The starting design is a 69-residue minibinder that rests its third and fourth helices against a helical patch on a flagellar basal body-associated FliL family protein from Pseudomonadaceae.

Target sequence: MAISAGLPAQAATDTPGTSPYVDLKPAFIGTIGPGPRLQYLKVDVALRASDNAAVSRIEYHNPLIRNTLVTLFARQTPDALAGLEGKEQLRSEALQAVQQVLEEEEGQPLVTDLLFNNLITQ

Starting design: NEYKEMEKVVKLYDKGKISDNEFVKKMLELKRKASTKSVRRLHDVFINAIRAGDYELLEYAKEYLKRRQ

Co-folded model of the target and the binder:
């Protein structure tokens, strides 16, 4: 490879072994009902991008993604989130909602998974 | 064009020229005329941010609006 002019620059390295994740910051914080006592919900969300190129497109649409998730989390009830199955259902619904927004904005889902790095109810 | 109209409403709000209720009303009026789902979603982000007092979302929406222009 005598290409000093064109960086063959297939030598530029993506760092292998890191997942292309987008952390949605800040955490989602709100209250959930129903009832006379408000409970707080704090959720840390990360999105697994389909590839490195998708990361910038996901970040571009952050406000739409965030609004979608805020709306979904606000509809939760303490009973719905009490067990592991309820939390998994919420995670699955969140993933589908984000994929739908990105499908409509970008023509493809761009996200393959959604993770709750932290989910706290009080 | 539609993004410029949204930006005019945002600037009035930032200058303290219109209230939260006036902001939402103006955004709803613009939303009714929206040409695409993308434009409608951005109106909804602004409306929801103001109604919830979510000023972080509001700032993200403002930055997004600048990028869409």
């Amino acid at each position: 490879m005598a290409i000093s002019a064109g960086l063959p620059a297939q030598a530029a390295t993506d760092t292998p072994g890191t997942s292309p994740y987008v952390d949605l910051k800040p955490a989602f914080i709100g209250t959930i009902g129903p009832g006379p006592r408000l409970q707080y919900l704090k959720v840390d969300v990360a999105l697994r991008a389909s590839d490195n190129a998708a990361v910038s497109r996901i970040e571009y649409h952050n406000p739409l993604i965030r609004n979608t998730l805020v709306t979904l989390f606000a509809r939760q009830t303490p009973d719905a989130l009490a067990g592991l199955e309820g939390k998994e259902q919420l995670r699955s619904e969140a993933l589908q909602a984000v994929q739908q927004v990105l499908e409509e904005e970008e023509g493809q889902p761009l996200v393959t998974d959604l993770l709750f790095n932290n989910l706290i109810t009080q | 064009n539609e993004y410029k109209e949204m930006e005019k409403v945002v600037k009035l709000y930032d200058k303290g020229k219109i209230s939260d209720n006036e902001f939402v009303k103006k955004m709803l009026e613009l939303k009714r005329k929206a040409s695409t789902k993308s434009v409608r979603r951005l109106h909804d982000v602004f409306i929801n941010a103001i109604r919830a007092g979510d000023y972080e979302l509001l700032e993200y929406a403002k930055e997004y609006l600048k990028r869409r222009q």

From helix 3, the binder's Arg41 forms salt bridges with target Glu104 and Glu105, and its Ser38 hydrogen-bonds to that same Glu105. Binder Val45 lies against target Pro63, Leu64 and Asn67, and binder Asn48 hydrogen-bonds to the asparagine. From helix 4, the binder's Leu57, Tyr60 and Tyr64 gather around target Pro63, while its Arg67 and Arg68 hold the target's own Tyr60.

Every structure and binding effect here is a computed estimate, not a measurement. Each variant changes the binder and is compared with the parent sequence, the best design up to that point.

The model suggests that Asp44Gln, Val45Gln, Tyr60His and Arg68Asn together leave affinity far lower than before. No reliable pose emerges. Polar glutamine may sit badly where Val45 meets target Pro63 and Leu64, and asparagine may fall short of target Tyr60, but the effects cannot be separated.

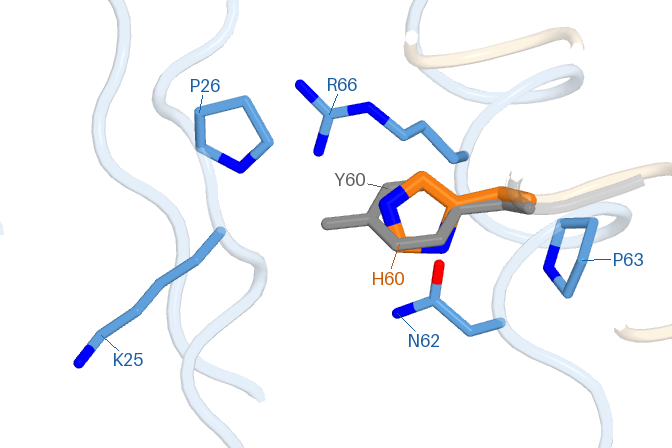
Tyr60His, overlaid on the parent's pose near target Lys25, Pro26, Pro63 and Arg66, with the old side chain gray, the new one orange and target residues blue. The close-ups each come from a single predicted structure, whose polar contacts are dashed; some don't hold up in repeat predictions, and the text doesn't count them.

Glu56Pro is predicted to be roughly binding-neutral, so the parent sequence stays. The helix 4 glutamate only grazes target Pro26, and proline makes no lasting contact, so there seems to be little to lose.

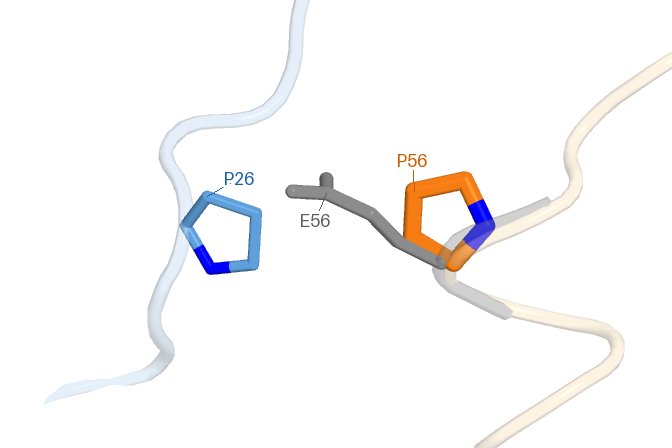
Glu56Pro beside target Pro26.

With Arg41Met, Glu56Ala, Tyr64Ile and Arg68Met in place, the binder is expected to bind much worse, and the model cannot place it with confidence. Methionine keeps much of arginine's length but has no charge to pair with target Glu104 and Glu105. The aromatic ring at binder position 64 goes too, so several losses may be adding up.

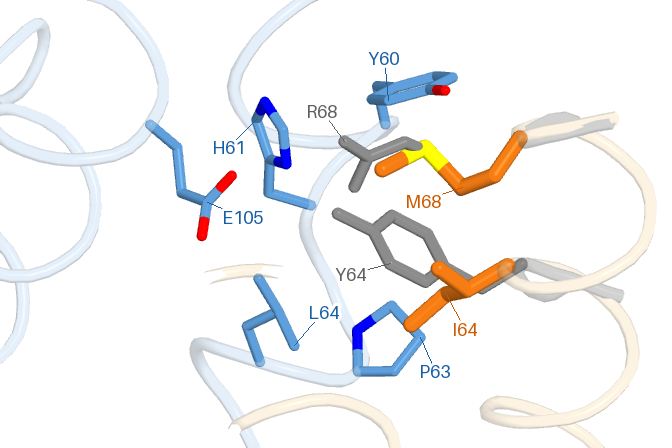
Tyr64Ile and Arg68Met, overlaid on the parent's pose near target Tyr60, His61, Pro63, Leu64 and Glu105.

Relative to the parent sequence, predicted binding deteriorates sharply with Val45Ala, Asn48Ser and Leu57Ile. The changes look mild, yet no dependable pose remains. Shorter side chains may lose their reach to target Leu64 and Asn67, and isoleucine may fit Pro63 differently from leucine, though none is tested alone.

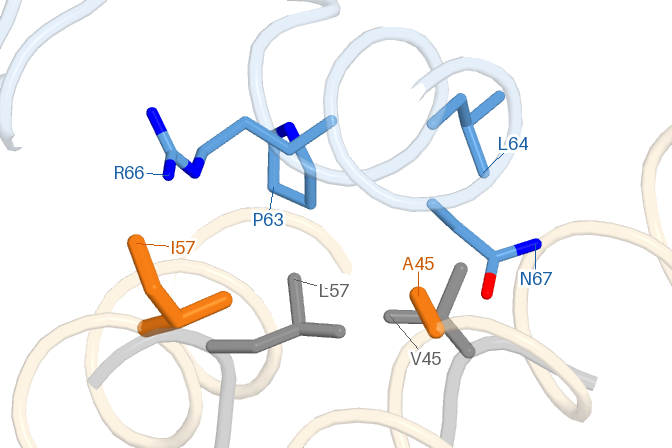
Val45Ala and Leu57Ile near target Pro63, Leu64, Arg66 and Asn67.

Leu42Tyr leaves modelled affinity far lower, with no trustworthy pose. The original leucine on helix 3 only brushes target Leu64, so lost contacts do not explain the drop. The larger ring may be hard to accommodate among the parent's side chains.

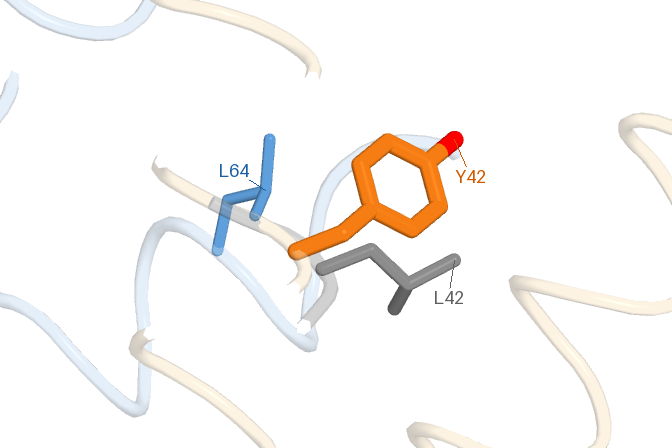
Leu42Tyr beside target Leu64.

Arg68His is a predicted loss for binding. Arginine both lies against target Tyr60 and hydrogen-bonds to it, whereas histidine keeps only the packing. That points to a role for arginine's long reach and polar tip.

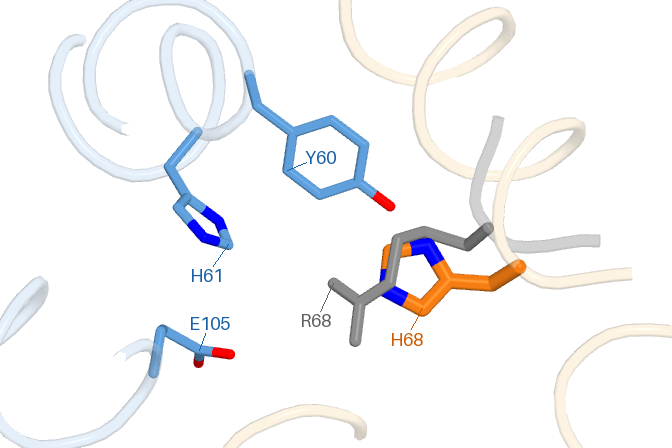
Arg68His near target Tyr60, His61 and Glu105.

With Tyr64Asn, the binder plausibly binds worse in the model. The tyrosine spans target Tyr60, His61, Pro63 and Leu64 and hydrogen-bonds to the histidine, while the small asparagine bonds to target Glu105 instead. The pose shifts, bringing new contacts for binder Glu56 and Tyr60, but binder Ser38 and Arg41 lose their hold on Glu105. The ring appears to help seat the whole binder.

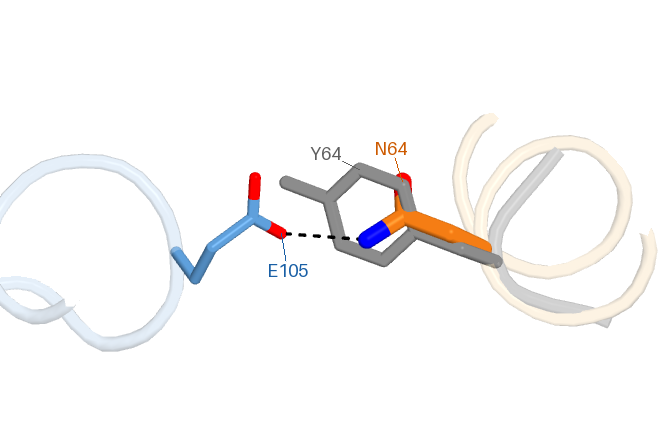
Tyr64Asn near target Glu105, with the parent overlaid on the new pose.

For Arg68Met, computed binding deteriorates. Methionine cannot replace the hydrogen bond to target Tyr60 and hardly reaches the ring, so a long, flexible side chain is apparently not enough.

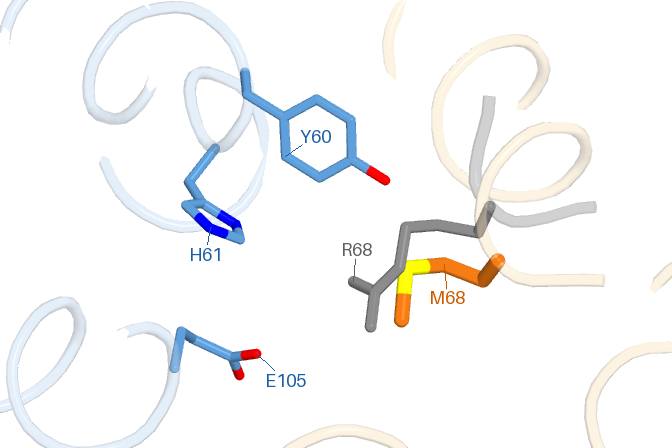
Arg68Met near target Tyr60, His61 and Glu105.

The model suggests that Ala61Gln leaves affinity about where it was, and it is not kept. Both side chains merely skim target Pro63. Elsewhere, binder Arg67 gains a backbone hydrogen bond to target Tyr60 and binder Val45 loses touch with target Leu64, changes that may offset each other.

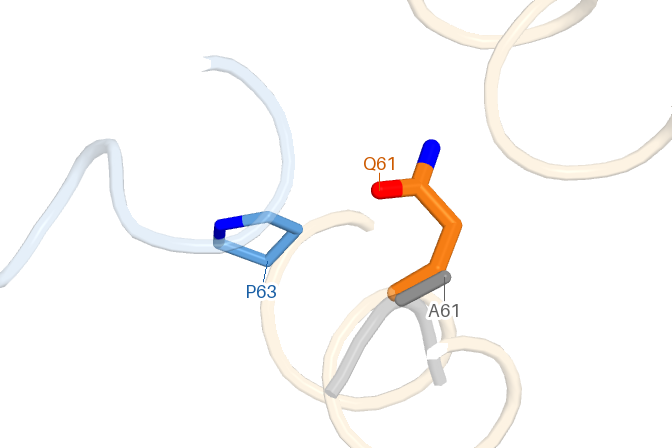
Ala61Gln beside target Pro63.

Leu42Ala, Glu56Leu, Tyr64Glu and Arg68Lys are together a large predicted loss, leaving the pose uncertain. Glutamate is a natural suspect, since it trades a broad ring for a negative charge near target Glu105, but the other substitutions may contribute.

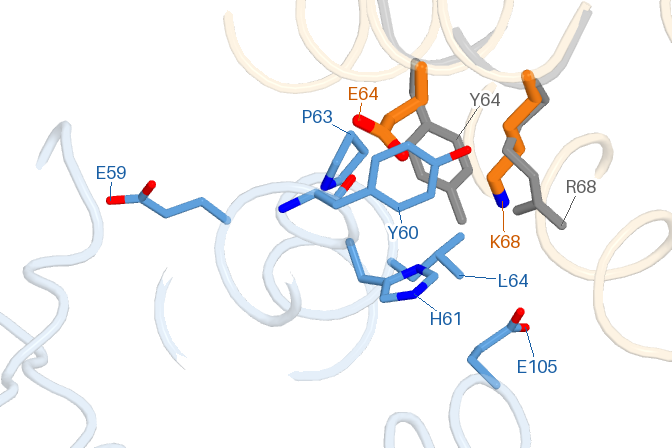
Tyr64Glu and Arg68Lys, overlaid on the parent's pose near target Glu59, Tyr60, His61, Pro63 and Glu105.

With Leu42Tyr, Tyr60Met and Arg68Phe in place, the binder is expected to bind worse. Methionine touches target Asn62, Pro63 and Arg66 but gives up Pro26 and the hydrogen bond to the Lys25 backbone. Phenylalanine meets target Tyr60 without a hydrogen bond. The new Tyr42 settles against target Leu64, so it can fit in this setting, but binder Tyr64 loses both that leucine and its bond to target His61.

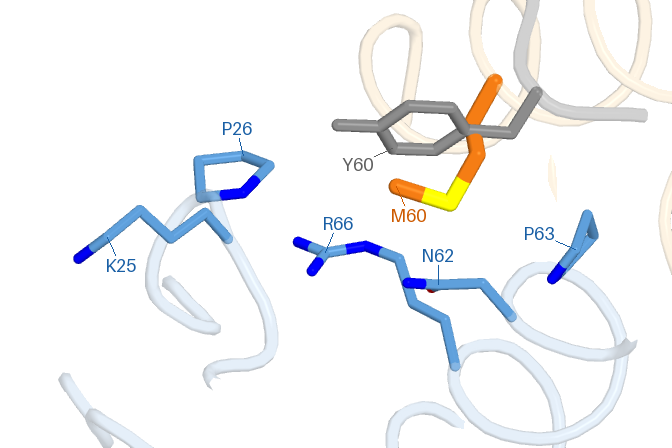
Tyr60Met near target Lys25, Pro26, Asn62, Pro63 and Arg66.

Predicted binding improves with Leu28Lys, Ala52Gly and Glu56Pro, and this variant becomes the parent sequence. None of the new residues touches the target steadily, so the contacts offer no explanation. Glu56Pro was neutral alone, which suggests that the other changes, or the combination, act through the binder's own fold.

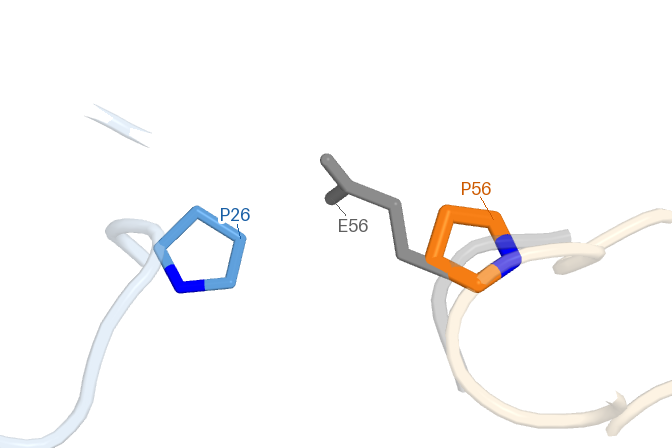
Glu56Pro beside target Pro26.

Val45Pro, Ala61Asp, Tyr64Val and Arg67Trp leave modelled affinity far lower, and the binder finds no convincing position. Proline could distort helix 3 where it meets target Leu64 and Asn67, while valine offers much less surface than the tyrosine it replaces. No single cause can be picked out.

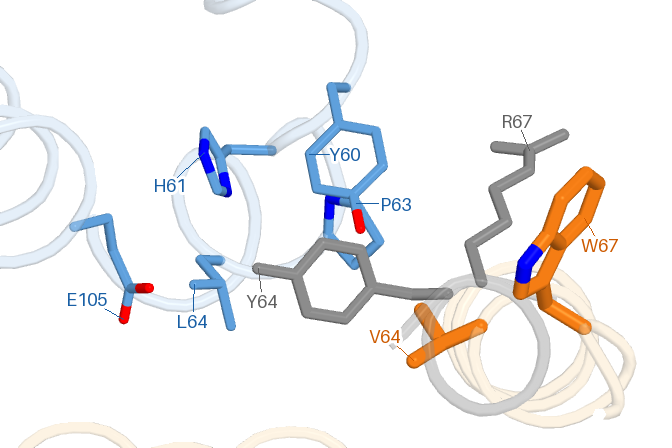
Tyr64Val and Arg67Trp, overlaid on the parent's pose near target Tyr60, His61, Pro63, Leu64 and Glu105.

Tyr60Ser is a predicted gain for binding and is carried forward. In the current parent, this binder tyrosine rests only on target Pro63, and serine just grazes Asn62 and Pro63. The contacts do not account for the gain, though the ring is evidently dispensable here and removing it may let its neighbors settle.

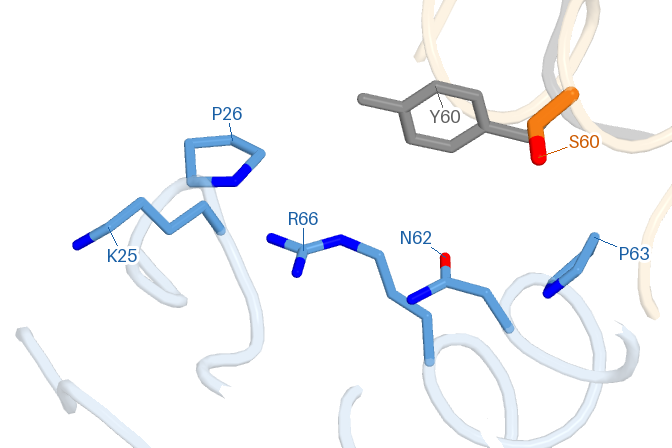
Tyr60Ser near target Lys25, Pro26, Asn62, Pro63 and Arg66.

With Tyr64Ile, the binder is expected to bind far worse, and no credible pose survives. Isoleucine is hydrophobic, but it cannot hydrogen-bond to target His61 and probably cannot cover the stretch from target Tyr60 to Leu64 as a flat ring does. Together with Tyr64Asn, this marks the tyrosine as a likely anchor.

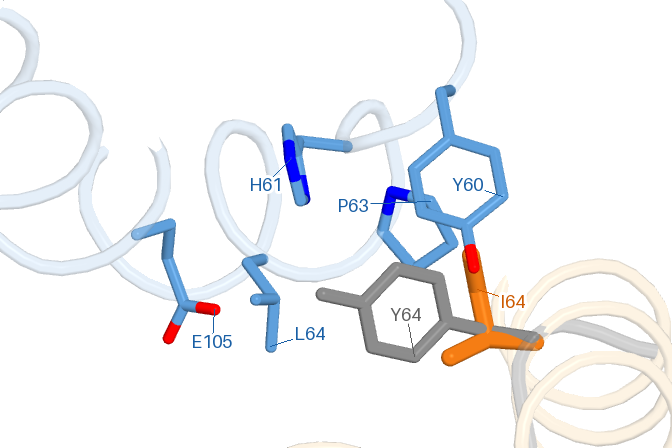
Tyr64Ile near target Tyr60, His61, Pro63, Leu64 and Glu105.

Computed binding improves with His43Ala, Ala49Ser, Asp54Asn and Glu63Gly, and all four join the parent sequence. None of these positions has steady contact with the target, before or after. Binder Leu57 now reaches target Asn67, while binder Val45 lets go of target Pro63. A small repacking, or the removal of negative charge opposite a partly acidic site, might explain the gain.

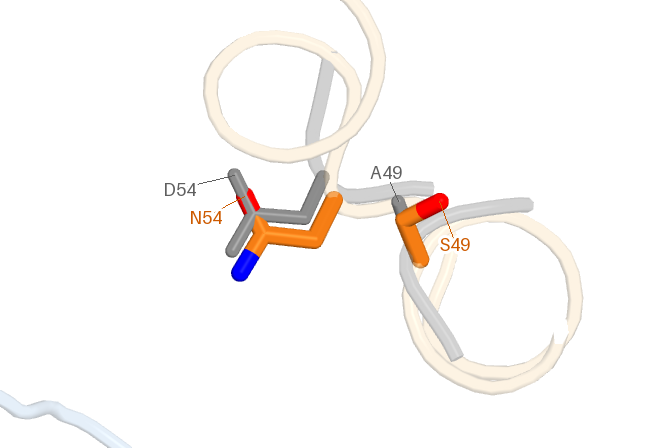
Asp54Asn and Ala49Ser, with no target residue close enough to be drawn.

The model suggests that Leu42Trp, Leu57Tyr and Arg68Glu leave affinity much lower than before. There are new contacts: tryptophan reaches target Pro63, and tyrosine lies along target Arg66, Asn67 and Val70, hydrogen-bonding to the asparagine. But glutamate, although it bonds to target Tyr60, forfeits the salt bridge that this parent's Arg68 makes with target Glu105. The pose shifts, parting binder Ser38 from Glu105 and binder Tyr64 from target His61. The added contacts seem a poor exchange.

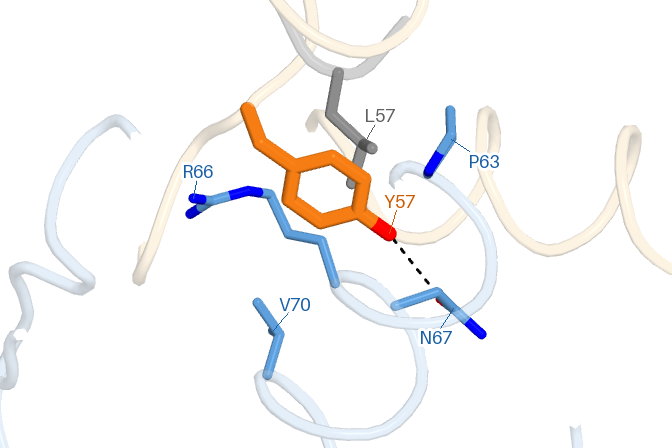
Leu57Tyr near target Pro63, Arg66, Asn67 and Val70.

Lys37His, Arg41Tyr and Tyr64Asn are a heavy predicted loss, with no reliable pose. In the parent, binder Lys37 pairs with target Glu104 and binder Arg41 with both Glu104 and Glu105. Histidine and tyrosine are unlikely to replace those charges, and Tyr64Asn has already fared badly alone.

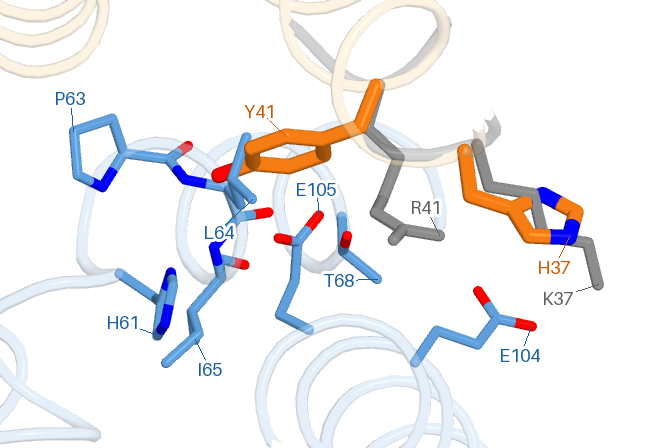
Arg41Tyr and Lys37His, overlaid on the parent's pose near target Leu64, Glu104 and Glu105.

With Leu42Phe, Asn48Tyr, Leu57Met and Ala61Ser in place, the binder is expected to bind much worse and cannot be placed confidently. The substitutions remove the amide that bonds to target Asn67 and alter the leucine lying on target Pro63 and Asn67. The added rings may also crowd the interface, but their share is unknown.

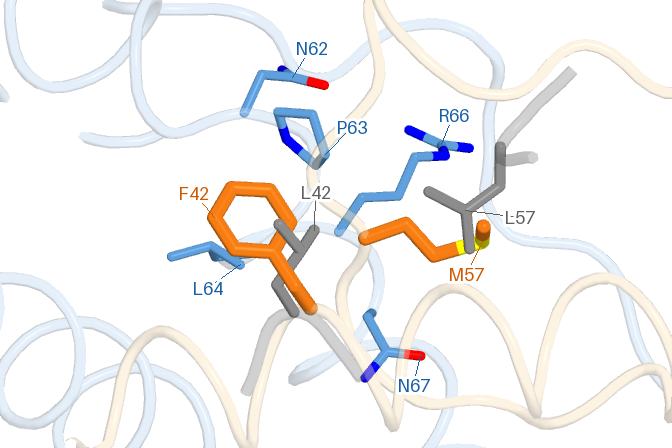
Leu57Met and Leu42Phe, overlaid on the parent's pose near target Pro63, Leu64, Arg66 and Asn67.

The best design overall carries Leu28Lys, His43Ala, Ala49Ser, Ala52Gly, Asp54Asn, Glu56Pro, Tyr60Ser and Glu63Gly. It is predicted to bind far better than the starting design, and its modelled interface is confident.

Final design: NEYKEMEKVVKLYDKGKISDNEFVKKMKELKRKASTKSVRRLADVFINSIRGGNYPLLESAKGYLKRRQ

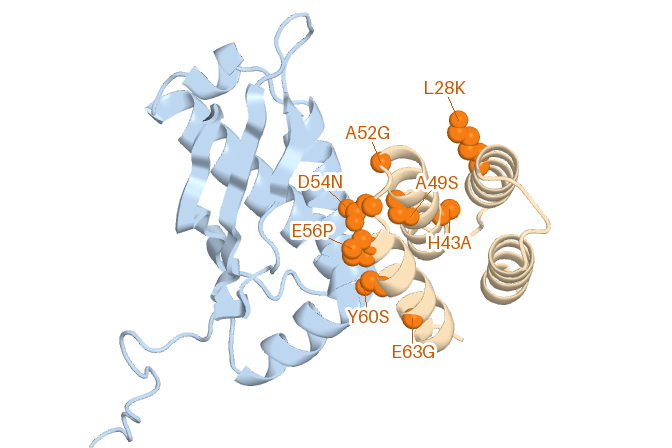
The whole final complex, with the target pale blue, the binder pale orange and the side chains that differ from the start as orange spheres.

Against this target, the predictions most clearly favor a tyrosine at binder position 64, covering target Tyr60, His61, Pro63 and Leu64 and hydrogen-bonding to the histidine. They also favor arginine at binder position 68, which can lie on target Tyr60 and reach Glu105, with binder Arg67 holding the same tyrosine alongside it.

The target's Glu104 and Glu105 appear to want positive charges and hydrogen-bond donors, supplied by binder Lys37, Arg41 and Ser38. Its Pro63, Leu64 and Asn67 suit the modest hydrophobic side chains of binder Val45 and Leu57, with the amide of binder Asn48 bonding to the asparagine. These preferences are less certain, because those residues change only in groups or not at all.

The predictions argue against replacing binder Tyr64, stripping or reversing the charges that face the target's glutamates, and putting a bulky ring at binder position 42. The gains in predicted binding come from leaving that core intact, using a small serine at binder position 60, and adjusting residues outside the main contacts.